# Tuning a nanobody against a winged helix-turn-helix protein

Our target was a winged helix-turn-helix domain-containing protein from Halobacteria.

Target sequence: MASKQENEAGTNEEINWNVISYVISSHYRLAVLERLSEGPATPTRIASDTEQHVAHISRALQRLRERDQVDLLVPEDRTKGRVYGLTDEGERSWKIIDEEELL

Starting nanobody: QVQLQESGGGLVQPGGSLRLSCAASGRVLSTSIWSWFRQAPGKEREFVATAVWSTDKTFYADSVQGRFTVSRDNAKNTVYLQMNSLKPEDTAVYYCAIIQRLSPGVYEQYWGQGTQVTVSS

Modelled complex:
């Protein structure tokens, strides 16, 4: 009968599993999210630290940015030093992945 | 270092069932994430389902929720996709993939060669 919805705000029952499944189904997106959880970085640094080609990392950053998981932390017209970081949503996604022991 | 082989595809009528298998050989880690994807002609590859090897956690695309079930056989290093109530829209090549975390921040993903599923009257 009555479904239990005990949330004010921010309960686990409000987890966006579509985003979580999107992240964990690509090793590039997982690598990006994990690396940025340790601090902001450029695509080249992420590629080096995750041992992936920068083209794949750049594509993953764009796809994650489209889903509000990461964002560019410098002006858009910058050609060098394009530093990315996790958004609040990206931090939340990574925390869920860790707490649910999906890795 | 990990090789995947899908099997179980075929031709089936709408409303029918198929069970796909994905068997892995090589070094499969206990923290692997197994996923099924599919790709229909002219469309992008899309996510179908995930099984996290170390837990009972599973995830399904909305389009298959309630009709498809993923399960595993640890002794055989195999994951299954039970597909019930099949529809013509499910017609696609189905791929199995494994993601393994080699170390913090370092992942690899392996793909099978795919198995064709055709749902047609």
């Amino acid at each position: 009968m009555a479904s239990k919805q005990e949330n004010e705000a921010g309960t686990n029952e409000e987890i966006n599993w579509n985003v979580i499944s999107y992240v964990i189904s690509s090793h590039y997106r997982l690598a990006v999210l994990e690396r940025l959880s340790e601090g902001p970085a450029t695509p080249t640094r992420i590629a080096s630290d995750t041992e992936q080609h920068v083209a794949h990392i750049s594509r993953a950053l764009q796809r994650l940015r489209e889903r509000d998981q990461v964002d560019l932390l410098v002006p858009e017209d910058r050609t060098k030093g394009r530093v990315y970081g996790l958004t609040d949503e990206g931090e939340r996604s990574w925390k869920i992945i860790d707490e649910e022991e999906l890795l | 270092q990990v090789q995947l082989q899908e099997s179980g595809g075929g031709l089936v009528q709408p409303g029918g069932s198929l069970r796909l298998s994905c068997a892995a050989s090589g070094r499969v880690l206990s923290t692997s994430i197994w996923s099924w994807f599919r790709q229909a002609p002219g469309k992008e590859r899309e996510f179908v389902a995930t099984a996290v090897w170390s837990t009972d956690k599973t995830f399904y695309a909305d389009s298959v929720q309630g009709r498809f079930t993923v399960s595993r056989d640890n002794a055989k290093n195999t994951v299954y996709l039970q597909m019930n109530s099949l529809k013509p829209e499910d017609t696609a090549v189905y791929y199995c993939a494994i993601i393994q975390r080699l170390s913090p921040g370092v992942y690899e993903q392996y793909w099978g060669q795919g198995t064709q599923v055709t749902v047609s009257s």

Every structure and binding effect described here was predicted by computation rather than measured.

## 1. S35->D

Applied to the starting nanobody, our first parent, S35->D was predicted to be highly detrimental to binding. In CDR1, S35 had only grazed target S25, and with aspartate there, no reliable pose emerged. Perhaps a charge was too costly to bury so close to the target.

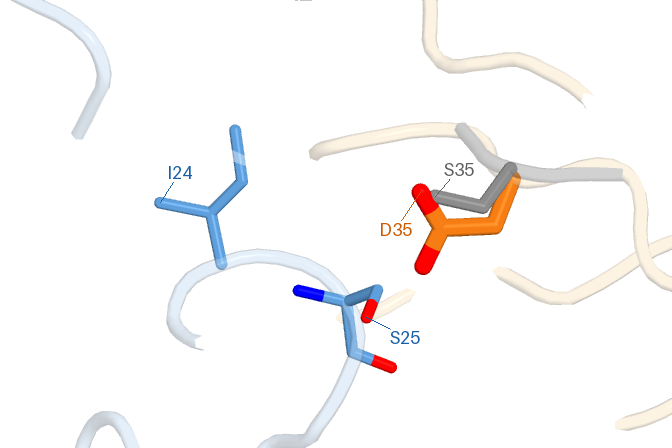
S35->D overlaid on the parent's pose, with the old side chain gray, the new one orange, and target I24 and S25 blue. Each close-up shows one of several predicted models, with close polar atoms joined by dashes; the discussion ignores those that don't recur across predictions.

## 2. S54->A

Compared with the parent, the design carrying S54->A showed essentially no change in predicted affinity. This CDR2 serine had brushed target E101, while alanine found no lasting partner. The hydroxyl apparently mattered little, and the swap was not kept.

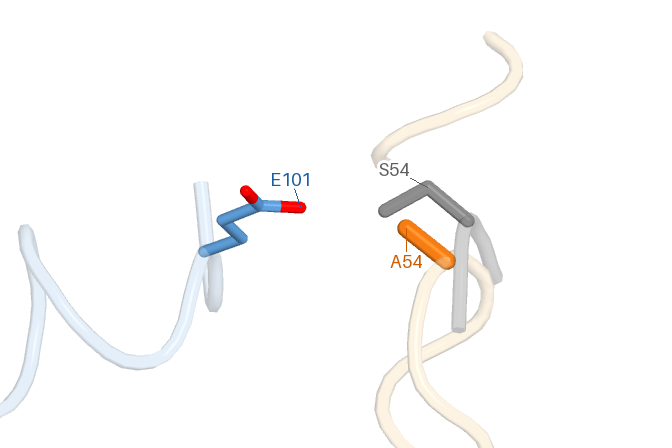
S54->A beside target E101.

## 3. Y107->Q

With Y107->Q, the prediction was that binding would be severely compromised. Consider what this CDR3 tyrosine had been doing: it lay against target H27, L30, A31 and L103, hydrogen-bonded to E34, and made a backbone hydrogen bond to Q52. The glutamine design could not be placed with confidence, probably because a flexible amide could not replace that broad ring.

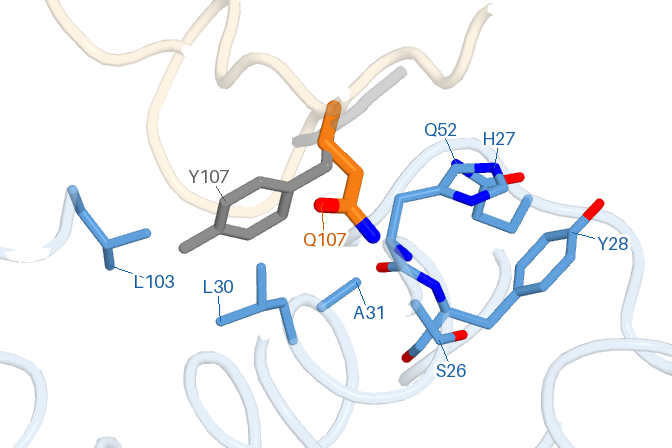
Y107->Q overlaid on the parent's pose, near target H27, L30, A31, Q52 and L103.

## 4. I99->R and V106->M

Together, the CDR3 swaps I99->R and V106->M were predicted to be very harmful to binding. I99 had nestled against target S25, S26, H27 and L30. Arginine kept the last two and hydrogen-bonded to the target backbone at I24 and L102, while methionine preserved valine's contacts with target T50 and E51. Elsewhere, binder V52 lost target L102. We might suspect the bulky, charged arginine, but neither swap was tried alone.

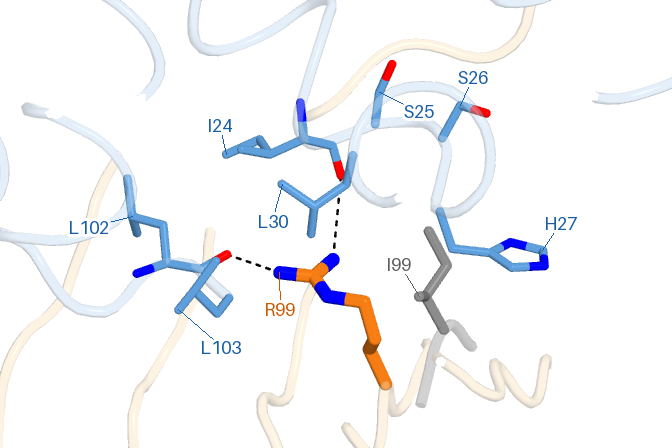
I99->R among target I24, S25, S26, H27, L30 and L102.

## 5. K57->R

Relative to the parent, the K57->R design had about the same computed affinity. In CDR2, arginine retained lysine's salt bridge to target E100 and its contact with L102, and also reached W17. Either positive side chain seemed to serve, and lysine stayed.

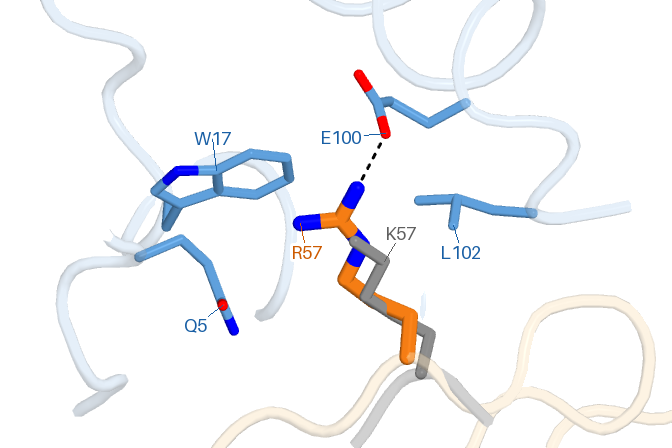
K57->R with target Q5, W17, E100 and L102.

## 6. I33->L

Making I33->L was expected to improve binding. This CDR1 isoleucine had only skimmed target I24, L30, L102 and L103, whereas leucine settled against I24 and L103. Moving the branch point outward presumably let a side chain of the same size fit this hydrophobic patch better. This design became the parent.

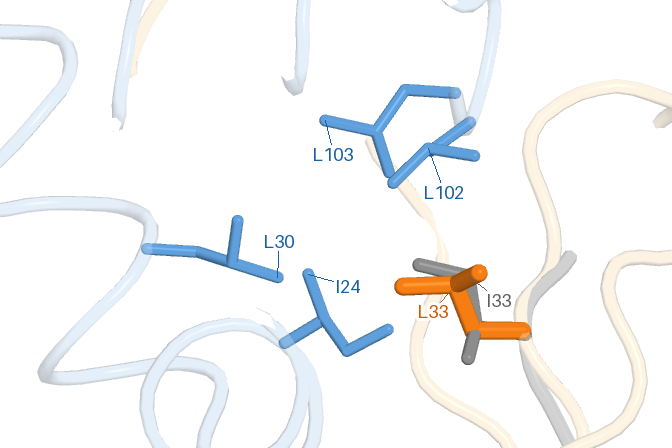
I33->L facing target I24, L30, L102 and L103.

## 7. T31->N

On the new parent, T31->N was predicted to be neutral for binding. Both small polar residues rested on target L103 from CDR1, so the interface had little to tell them apart. The parent kept its threonine.

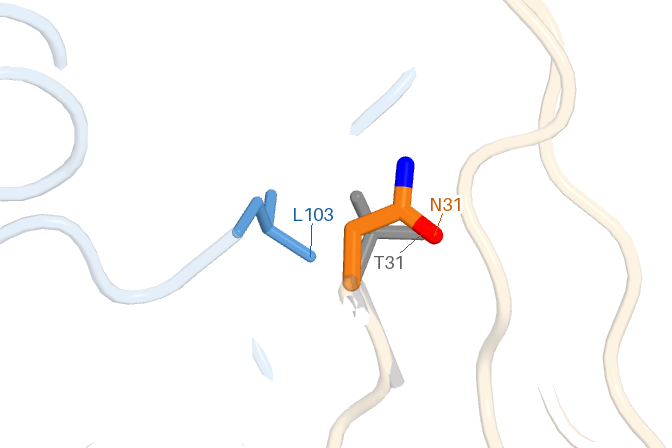
T31->N next to target L103.

## 8. R101->K

Against the parent, the design with R101->K showed a loss of modelled affinity. Notice that lysine preserved the salt bridge from CDR3 to target E34 but gave up arginine's contact with target L103. That suggested arginine's reach or flat guanidinium group offered something beyond charge.

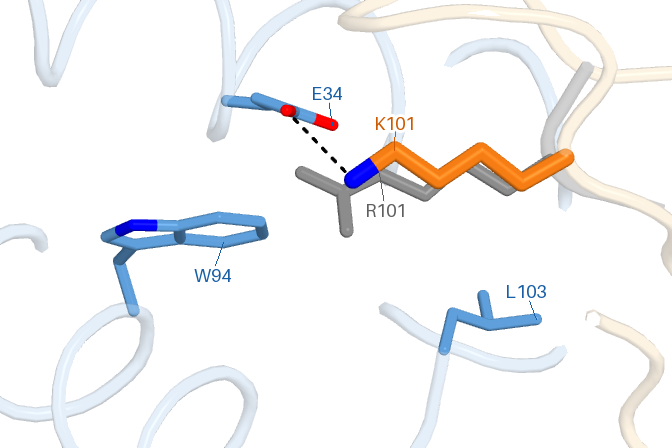
R101->K with target E34, W94 and L103.

## 9. I99->V

If I99->V were made, the modelling indicated, binding would suffer badly. Valine was just one carbon smaller, yet of target S25, S26, H27 and L30 it held only H27. Binder R101 also slipped off target L103. New contacts elsewhere, such as binder L33 with target L102, apparently could not compensate for an underfilled site.

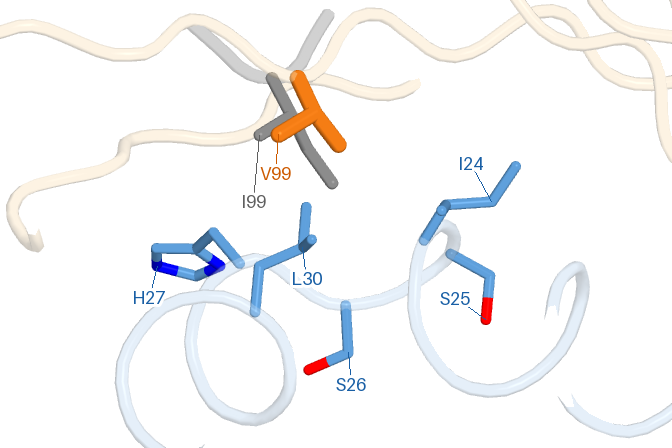
I99->V beside target I24, S25, S26, H27 and L30.

## 10. L33->I and R101->K

Combining L33->I with R101->K was predicted to be strongly detrimental to binding. Returning to isoleucine gave up the packing against target I24, and lysine again held target E34 without L103. Each residue had already compared poorly on its own, so the two costs probably accumulated.

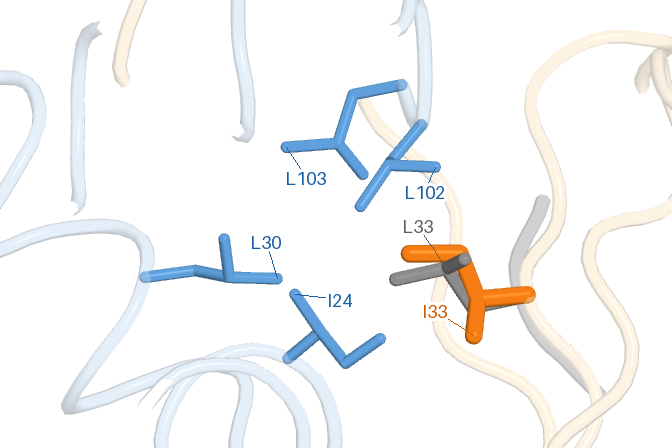
L33->I facing target I24, L30, L102 and L103.

## 11. I99->N

Beside the parent, the I99->N design showed a large drop in predicted affinity. Asparagine traded all of isoleucine's packing for a hydrogen bond to the backbone of target I24, and binder Q109 lost its bond to the backbone of target H27. A polar link seemed a poor substitute for a close hydrophobic fit.

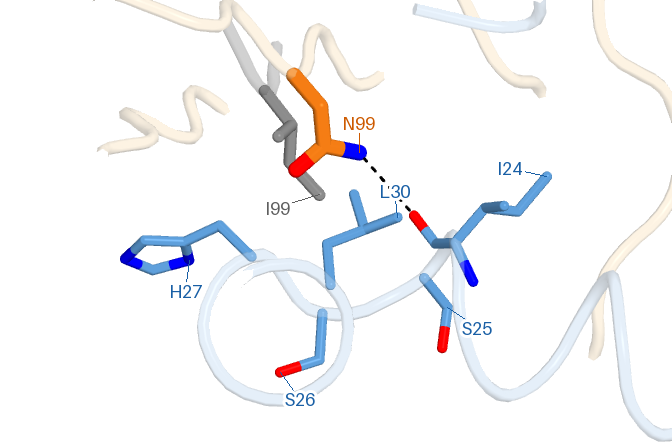
I99->N with target I24, S25, S26, H27 and L30.

## 12. I99->T

With I99->T, binding was expected to be compromised. Like valine, threonine reached only target H27, again suggesting too short a side chain, and binder Q109 lost its bond to that histidine's backbone. The contacts did not explain why the penalty was milder than valine's. Isoleucine stayed.

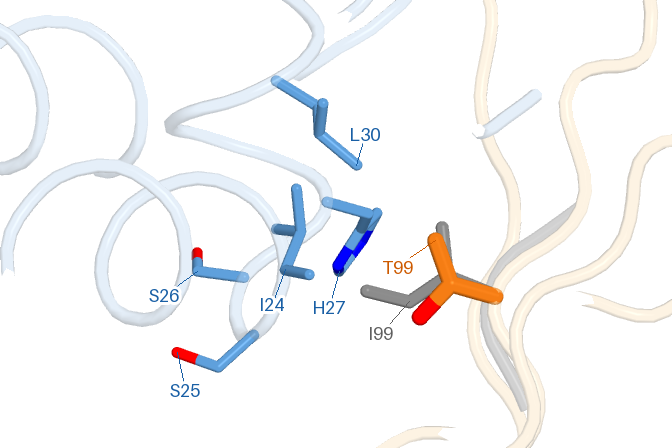
I99->T near target I24, S25, S26, H27 and L30.

## 13. T31->N and G105->F

Applied together, T31->N and G105->F were predicted to benefit binding. In CDR3, glycine had offered only a backbone hydrogen bond to target E34. Phenylalanine kept it and spread across target E34, R35, E38, D49 and T50, a reminder that even charged residues have carbon surfaces for a ring to lean on. Binder N31 still touched target L103, although binder R101 no longer did.

Because T31->N alone had been neutral on this same parent, the credit most likely belonged to the phenylalanine. Both swaps passed into the new parent.

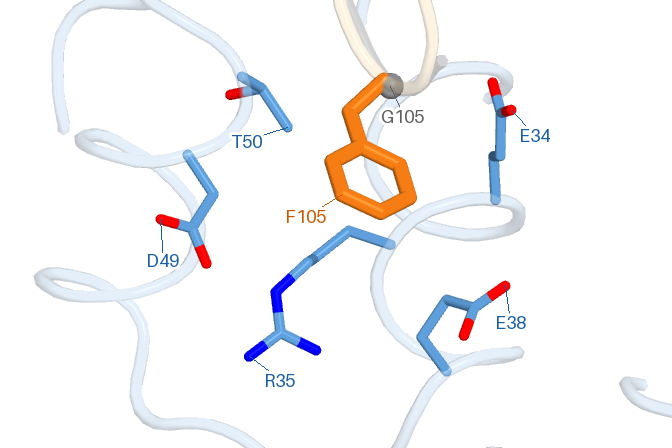
G105->F with target E34, R35, E38, D49 and T50.

## 14. F59->I

Compared with that parent, the design carrying F59->I gained computed affinity. The CDR2 phenylalanine had covered target W17, I20, S21 and I24. Isoleucine touched W17 and L102 instead, and binder L33 picked up target L102 as well. The smaller residue may have let that leucine settle in, though the contacts gave no clear explanation. This swap was carried forward too.

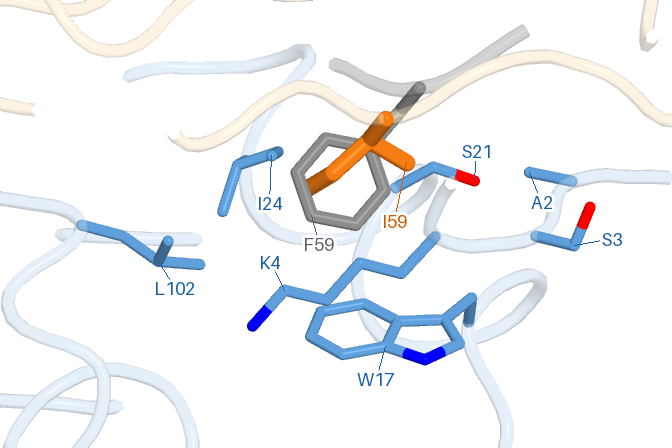
F59->I among target residues including W17, S21, I24 and L102.

## 15. F105->W

Making F105->W was expected to leave binding much as it was. Tryptophan covered the same target residues and added a hydrogen bond to target E38. Perhaps phenylalanine already supplied the useful surface, and the new bond merely replaced one to water. The parent kept F105.

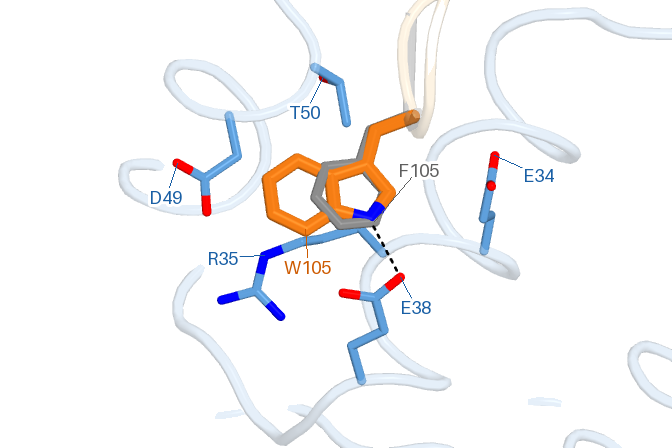
F105->W beside target E34, R35, E38, D49 and T50.

## 16. T50->D and V52->Y

In the binder's CDR2, T50->D with V52->Y was predicted to be very damaging to binding. Aspartate kept threonine's contact with target I24 and hydrogen-bonded to target S21. Tyrosine kept valine's contact with target L102 and also reached I24, while binder K57 lost its packing against target E100. A charge beside a hydrophobic patch or crowding by the ring could have been responsible, but the pair could not be separated. Neither was kept.

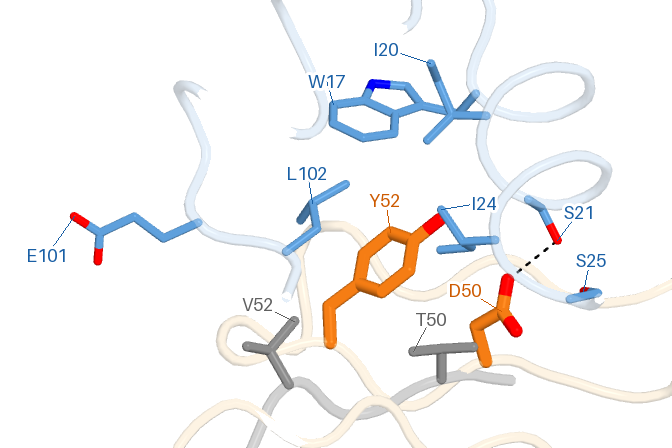
T50->D and V52->Y near target W17, S21, I24 and L102.

## What this target wanted

So where did we end up? The best was design 14, which carried T31->N, I33->L, F59->I and G105->F. It had a confidently modelled interface and was predicted to bind far better than the start.

Final sequence: QVQLQESGGGLVQPGGSLRLSCAASGRVLSNSLWSWFRQAPGKEREFVATAVWSTDKTIYADSVQGRFTVSRDNAKNTVYLQMNSLKPEDTAVYYCAIIQRLSPFVYEQYWGQGTQVTVSS

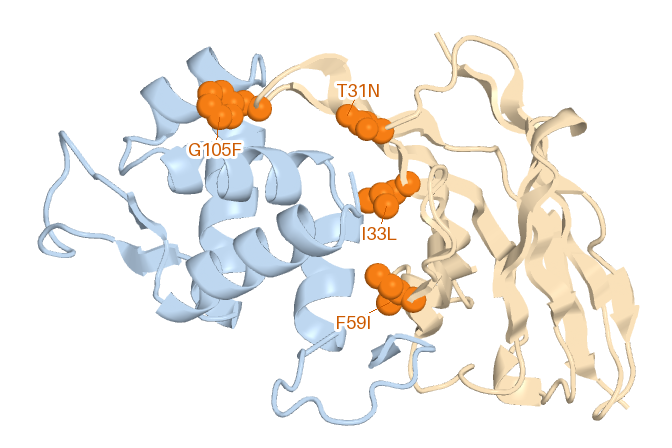
The final complex, with the target pale blue, the binder pale orange, and the side chains that differ from the start as orange spheres.

Much of the interface rested on CDR3. Around target H27 and L30, the predictions favored isoleucine at binder position 99 and tyrosine at 107, with Q109 hydrogen-bonding alongside. Around target E34, they favored arginine at 101 and an aromatic ring at 105, where phenylalanine was enough.

Against the hydrophobic patch of target W17, I24, L102 and L103, they favored well-fitted aliphatic side chains: leucine at binder position 33 and isoleucine at 59. Lysine or arginine at 57 paired with target E100, and positions 31 and 54 tolerated modest swaps. Framework residues F37, F47, Y60 and D62 also met the target in the final model, but were never varied.

Finally, the predictions argued against shortening binder I99 or making it polar, removing the ring at 107, exchanging R101 for lysine, placing aspartate at 35, or pairing aspartate at 50 with tyrosine at 52. On this target, they tended to reward a close nonpolar fit more than an extra hydrogen bond.